# A nanobody against an anti-sigma factor antagonist

A serine sits at the start of an exposed helix on our target, an anti-sigma factor antagonist from the Terrabacteria group. Beside it lies a patch rich in leucine and isoleucine. Every structure and binding effect here is computed, not measured.

Target sequence: MAPISVTLARRDPPAAVVALVGEHDAYSSERLENELTVLLEEGLRIVVDLRDATFIDSTTLGVLLGARQRAEQAGLGFALVLPKDEYAQVHQILELTQLGRAFASFSSLDDGLRAARAGQAARRPSKAA

Starting nanobody: QVQLQESGGGLVQAGGSLRLSCVASGRTLSNDFMVWFRQAPGKERKFVAAILLEFADYAESVKGRFTISRDNAKNTVHLQMNSLKPEDTAVYYCHSVDSTGRDHYWGKGTQVTVSS

Predicted structure:
């Protein structure tokens, strides 16, 4: 079973960091969905930390897309934190499928938490410099 | 051998509608990421729409006019294109990415031409 760990960041507004470590697929996706559902029902902003995820598949991404949609509908934030390595499988599958467009994504946990606490659930257009 | 075949293209007046289909052989699409791209003459290939399970996303230029859907029983993905504009004129390509992201496949494309 691939590890999923939940850490509460209790500053106002409260957020949860859900870290996926290792390989995630259909075997872990029901647990991931249940964890995210409970956190959203408690009114928490969500950061999904993928920095140590070595593999995600369509089942895992489907869970993340559903959770982002529920967070957005509830006025809660939802952010991804991606591996710094641009060639990590997580980056490649998001780029190849064009589904990275659906998420607010960051390279650091601090930026992810800031965005989720601000209620951001989707990627924002870049501002001109 | 995996093959994707697009169909449903053609010539249509501005304001009209077309429904594109992408059918696969050699693999089941139900857990695949399915993406439509289009390429106008002399331009780079551009994203149009994607679907995974029940979740769809669209390029801003087609949002509200185009709808992507899948029929898993027929191993087919559709692109319903309404309120067509001359700017939608392009070859439309179906792109399949398997559930792991390791393998991906392109169709040969179908021409859509929208006359003013």
């Amino acid at each position: 079973m691939a590890p999923i760990s939940v850490t509460l960041a209790r500053r106002d507004p409260p957020a949860a960091v859900v870290a996926l470590v290792g390989e995630h697929d259909a075997y872990s996706s029901e647990r991931l969905e249940n964890e995210l559902t409970v956190l959203l029902e408690e009114g928490l902003r969500i950061v999904v930390d993928l920095r140590d995820a070595t593999f995600i598949d369509s089942t895992t991404l489907g869970v993340l897309l559903g959770a982002r949609q529920r967070a957005e509908q509830a006025g809660l934030g939802f952010a991804l934190v991606l591996p710094k390595d641009e060639y990590a499988q997580v980056h490649q599958i998001l780029e190849l499928t064009q589904l990275g467009r659906a998420f607010a994504s960051f390279s650091s946990l601090d930026d992810g938490l800031r965005a989720a606490r601000a209620g951001q659930a989707a990627r924002r257009p870049s501002k001109a410099a | 051998q995996v093959q994707l075949q697009e169909s449903g293209g053609g010539l249509v007046q501005a304001g009209g509608s077309l429904r594109l289909s992408c059918v696969a052989s050699g693999r089941t699409l139900s857990n695949d990421f399915m993406v439509w791209f289009r390429q106008a003459p002399g331009k780079e290939r551009k994203f149009v729409a994607a679907i995974l399970l029940e979740f769809a996303d669209y390029a801003e230029s087609v949002k509200g006019r185009f709808t992507i859907s899948r029929d898993n029983a027929k191993n087919t993905v559709h692109l319903q294109m309404n309120s067509l504009k001359p700017e939608d004129t392009a070859v439309y390509y179906c792109h399949s990415v398997d559930s792991t992201g390791r393998d991906h496949y392109w169709g040969k494309g179908t021409q859509v031409t929208v006359s003013s």

Numbering runs sequentially along each chain, without an antibody scheme. That serine is target S58. All changes are in the binder, and each variant is built on and compared with the running best.

## CDR3 and CDR2

Problem: What does G101K do in CDR3?

Solution: Predicted binding is greatly reduced. Binder G101 only grazes target I93 and L96, and the lysine variant has no reliable placement. A long, charged side chain may fit poorly beside these hydrophobic residues.

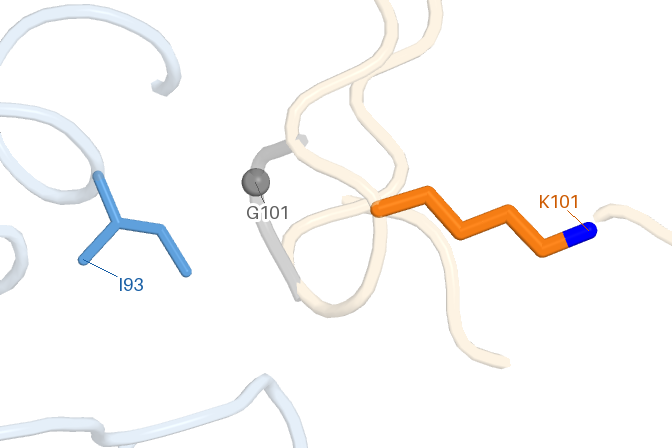
G101K near target I93, laid onto the earlier pose, with the old side chain gray, the new one orange and target residues blue. In every panel, a dashed line is a polar contact in that particular model; a bond that most other predictions lack is treated as absent in the text.

Problem: How does L52Y+D57Y fare in CDR2?

Solution: It sharply reduces predicted binding. Binder Y52 hydrogen-bonds to target S58 but gives up leucine's packing on target L61, L65 and L99. Binder Y57 trades a salt bridge with target R101 for a hydrogen bond to target T97's backbone and nearby packing. Binder N31 also loses its bond to target S58. The new contacts apparently cannot repay these losses.

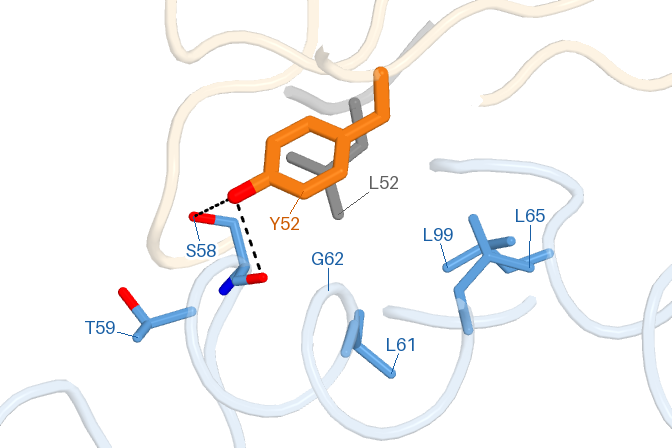
L52Y among target S58, L61, G62, L65 and L99.

Problem: What about L53S+F55L?

Solution: Predicted binding is much reduced, and the pose becomes uncertain. Binder L53 has little contact to lose, whereas binder F55 covers target G62, L65 and G66. Losing that ring is the likelier cause, though the changes are not separated.

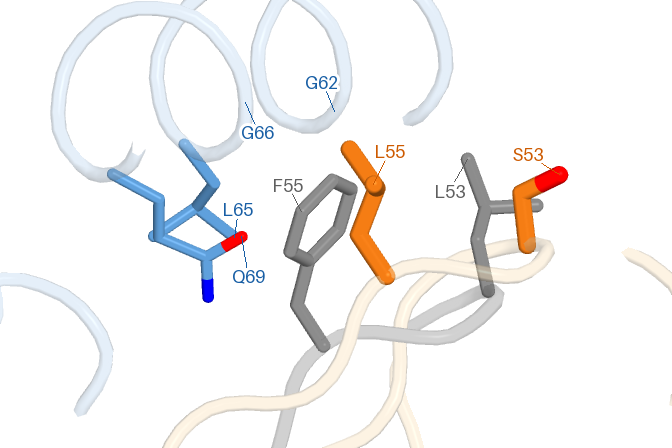
L53S and F55L beside target G62, L65, G66 and Q69.

## Around target S58

Problem: What follows from L29S+N31K+S99D+T100N?

Solution: Predicted binding is improved, making this the running best. Binder positions 31 and 99 keep their backbone hydrogen bonds to target S58, position 100 keeps its contacts with target F55 and Q89, and position 29 still has no steady partner. Binder A50 now packs against target L99, but the contacts single out none of the changes.

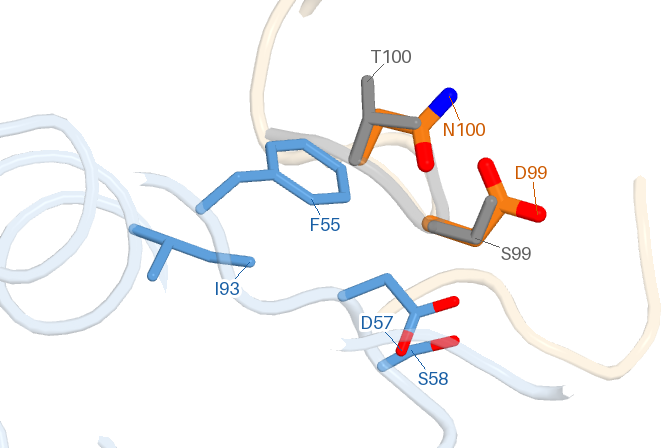
S99D and T100N near target F55, D57, S58 and I93.

Problem: How does F33Y+L52A+F55P+V97I perform?

Solution: Predicted binding is heavily reduced, with no dependable pose. All the replaced residues pack against the target, notably binder F33 against target S58, L61, I93, T97 and L99. An added hydroxyl there, or lost bulk in CDR2, could be responsible.

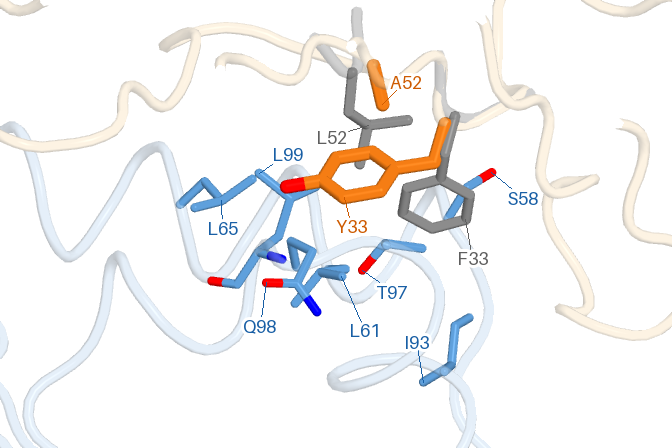
F33Y and L52A, laid onto the earlier pose, near target S58, L61, I93, T97 and L99.

Problem: What does L53F do alone?

Solution: It improves predicted binding and is carried forward. Where leucine just brushes target G62, phenylalanine rests against target S58, T59 and G62. Glycine has no side chain, so it plausibly leaves a flat spot on the helix that suits a ring.

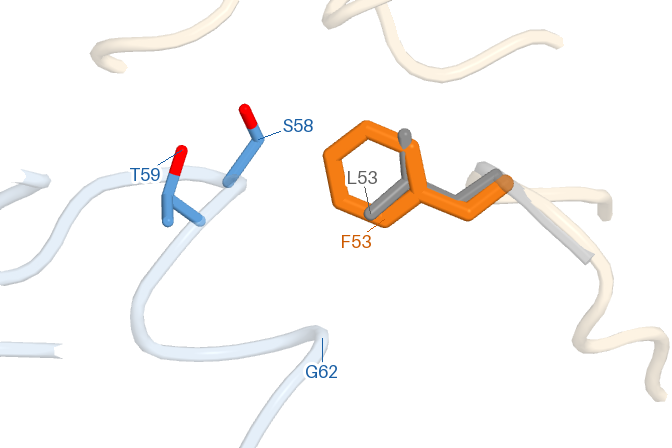
L53F beside target S58, T59 and G62.

Problem: And F53E+N100M?

Solution: Predicted binding is reduced. Glutamate finds no steady contact where the ring lay. Binder M100 still meets target F55 but lacks the backbone hydrogen bond to target Q89. Either loss could contribute.

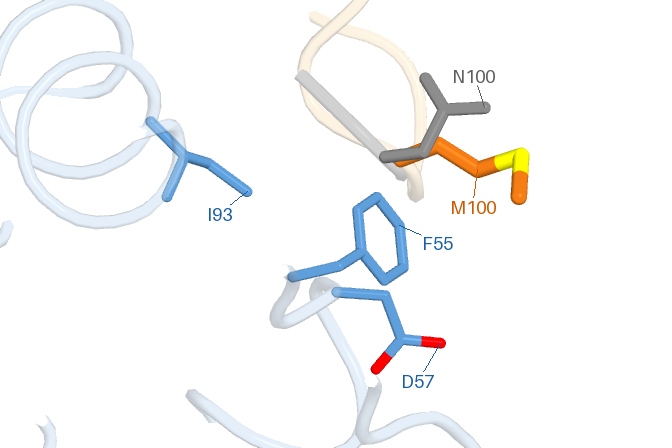
N100M near target F55, D57 and I93.

Problem: What comes of L52A+D99S?

Solution: The pair reduces predicted binding. Binder S99 keeps the backbone bond to target S58, but alanine gives up leucine's packing on target S58, L61 and L99. Binder F53 also slips off target S58 and G62, and new contacts with target T59, L65 and Q69 apparently fail to compensate.

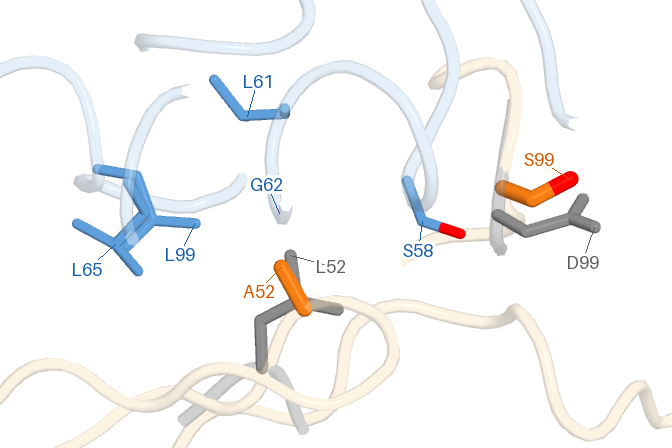
L52A and D99S near target S58, L61, G62, L65 and L99.

## The hydrophobic patch

Problem: How does K31A+F33Y+L52R+D57E fare?

Solution: Predicted binding is strongly reduced, and the binder cannot be placed with confidence. Arginine brings charge to a position facing target L61 and L99, and tyrosine adds a hydroxyl next door. Both are plausible culprits, but neither is isolated.

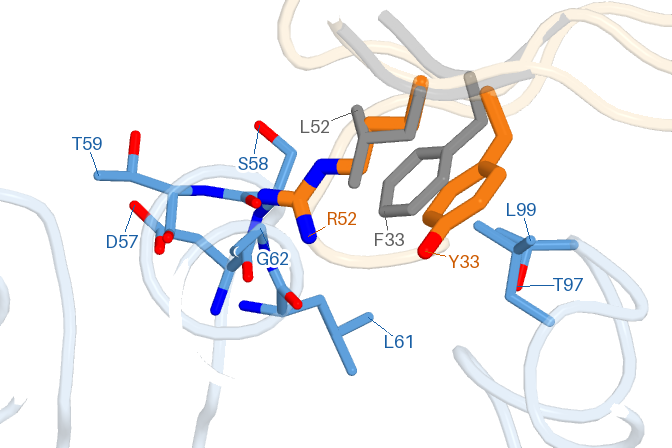
F33Y and L52R, laid onto the earlier pose, near target S58, L61, T97 and L99.

Problem: What happens with F33I+L52K+F53Y+D99V?

Solution: Predicted binding is greatly reduced, without a trustworthy pose. The variant removes the ring spanning target L61, I93 and L99 and puts a charge beside it. That may disrupt the patch, although the other changes could share the blame.

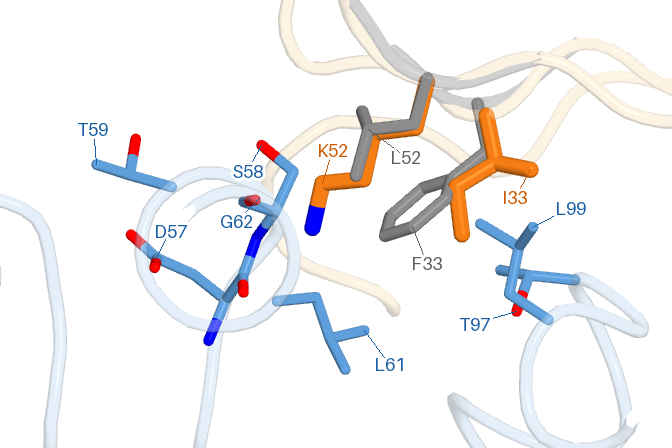
F33I and L52K, laid onto the earlier pose, near target S58, L61, T97 and L99.

Problem: What is the effect of K31R+F33W+D57Y+A59W?

Solution: The result is sharply reduced predicted binding. Binder W33 reaches target L65 but loses target S58, L61 and I93, suggesting that the larger ring sits differently. Binder R31 keeps its backbone bond. Binder Y57 packs against target L65 and A102, and binder W59 against target R101, seemingly to little avail.

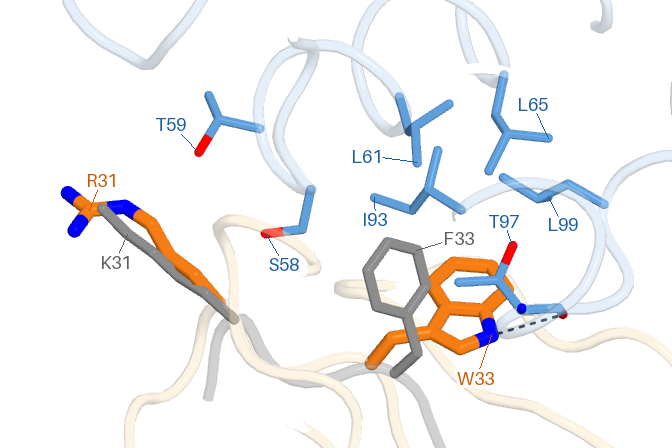
K31R and F33W among target S58, L61, L65, I93, T97 and L99.

Problem: Where does A50N+L52H land?

Solution: Predicted binding is essentially unchanged, and the running best stays. Binder N50 exchanges packing on target L99 for hydrogen bonds to the backbone of target T97 and Q98. Binder H52 loses target L61, but hydrogen-bonds to target S58 and packs against target L65 and L99. Polar groups seem tolerable here when they find partners and preserve some packing.

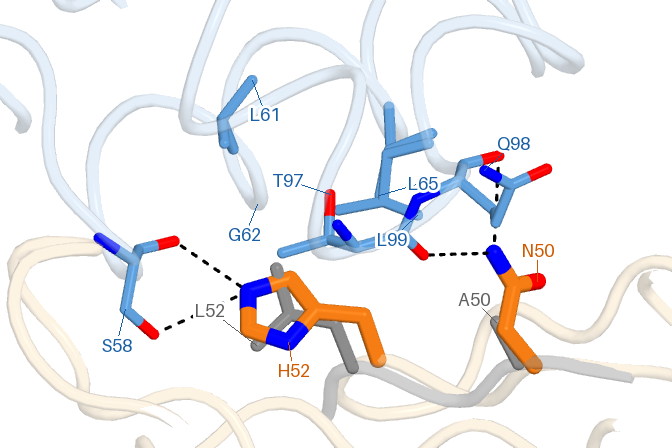
A50N and L52H near target S58, L65, T97, Q98 and L99.

## The edges and the helix face

Problem: What does D57E+D99G do?

Solution: Predicted binding is improved, and both changes join the running best. Binder D57 by now only skims target L99, R101 and A102; the longer glutamate packs against target L99 and A102. Binder G99 retains the backbone bond to target S58, and binder K31 gains contact with target T59. Extra reach may help, but the credit cannot be divided.

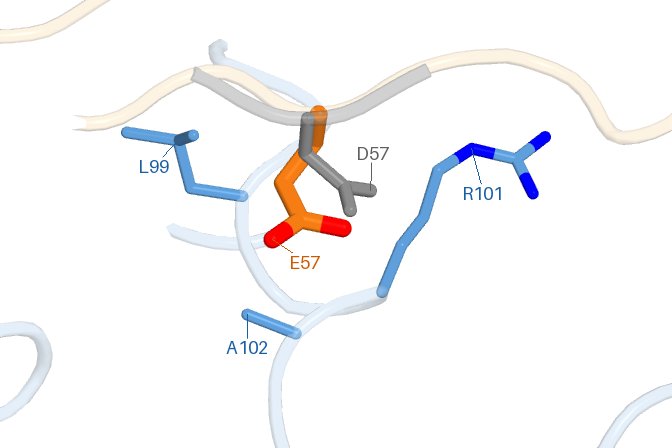
D57E beside target L99, R101 and A102.

Problem: How about L52F+F55A+E57D+G99R?

Solution: Predicted binding is reduced by a wide margin, and no clear pose emerges. Alanine removes the ring covering target G62, L65 and G66, while phenylalanine may crowd target L61 and L99. The remaining changes prevent a firm attribution.

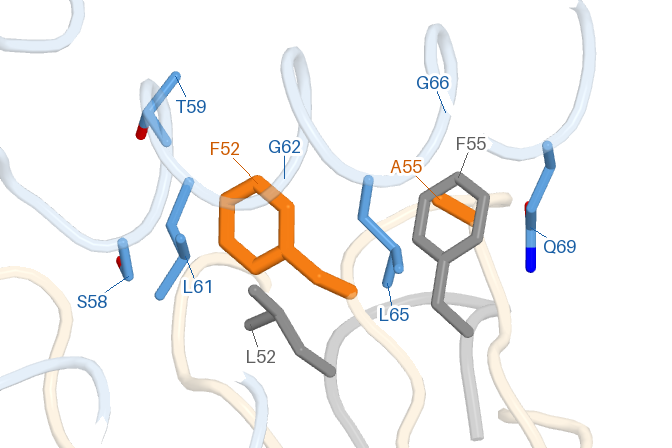
L52F and F55A near target S58, L61, G62, L65 and G66.

Problem: What follows from K31T+H104W?

Solution: Predicted binding is much reduced. Binder T31 loses lysine's contacts with target S58 and T59. Binder W104 adds target T97 to histidine's contact with target L96, but the untouched binder F33 pulls away from target S58, L61 and I93. Changes at the edges can apparently unseat the center.

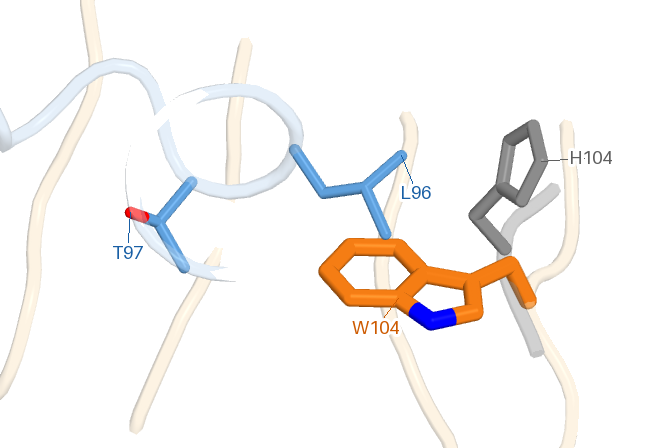
H104W beside target L96 and T97.

Problem: How does G99Y+N100I compare?

Solution: Predicted binding is about the same, so neither change is kept. Binder Y99 maintains the backbone-to-backbone bond with target S58, and binder I100 still rests against target F55. A main-chain bond can survive very different side chains.

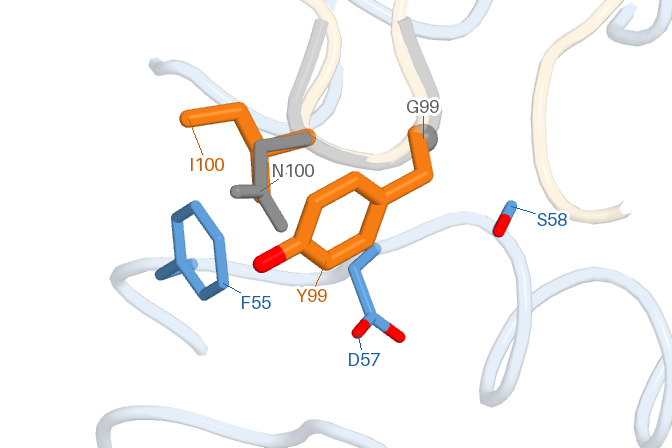
G99Y and N100I near target F55, D57 and S58.

## What this target wants

The best design overall carries L29S+N31K+L53F+D57E+S99G+T100N. Its predicted binding is greatly improved over the start, and its modelled interface is confident.

Final nanobody: QVQLQESGGGLVQAGGSLRLSCVASGRTSSKDFMVWFRQAPGKERKFVAAILFEFAEYAESVKGRFTISRDNAKNTVHLQMNSLKPEDTAVYYCHSVDGNGRDHYWGKGTQVTVSS

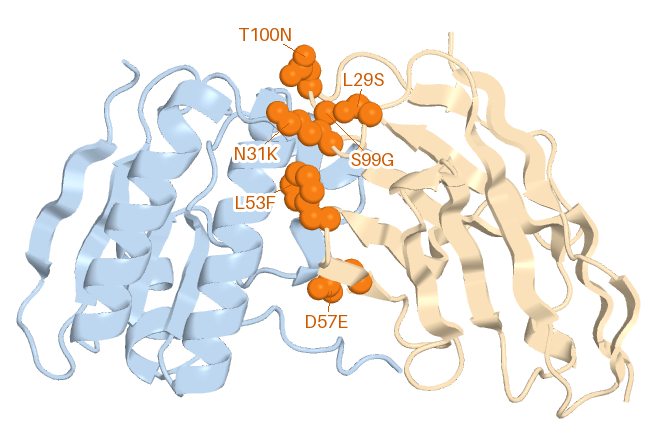
The final complex, with the target pale blue, the binder pale orange and side chains differing from the start as orange spheres.

The predictions favor a hydrophobic center, with binder F33 and L52 against target L61 and L99, and binder F53 and F55 lying along the helix around target G62. Binder V35, V97 and H104 cover target L96 and T97, while framework F37 and F47 meet target Q98.

Target S58 takes backbone hydrogen bonds from binder positions 31 and 99. Lysine suits position 31, while positions 99 and 100 accept varied side chains. At the rim, the predictions favor glutamate at binder position 57 and glycine over lysine at 101.

They argue against replacing binder F33 or F55, and against shrinking or charging position 52, although that evidence comes from combined changes. Above all, they disfavor gaining contacts at the edge at the expense of packing in the center.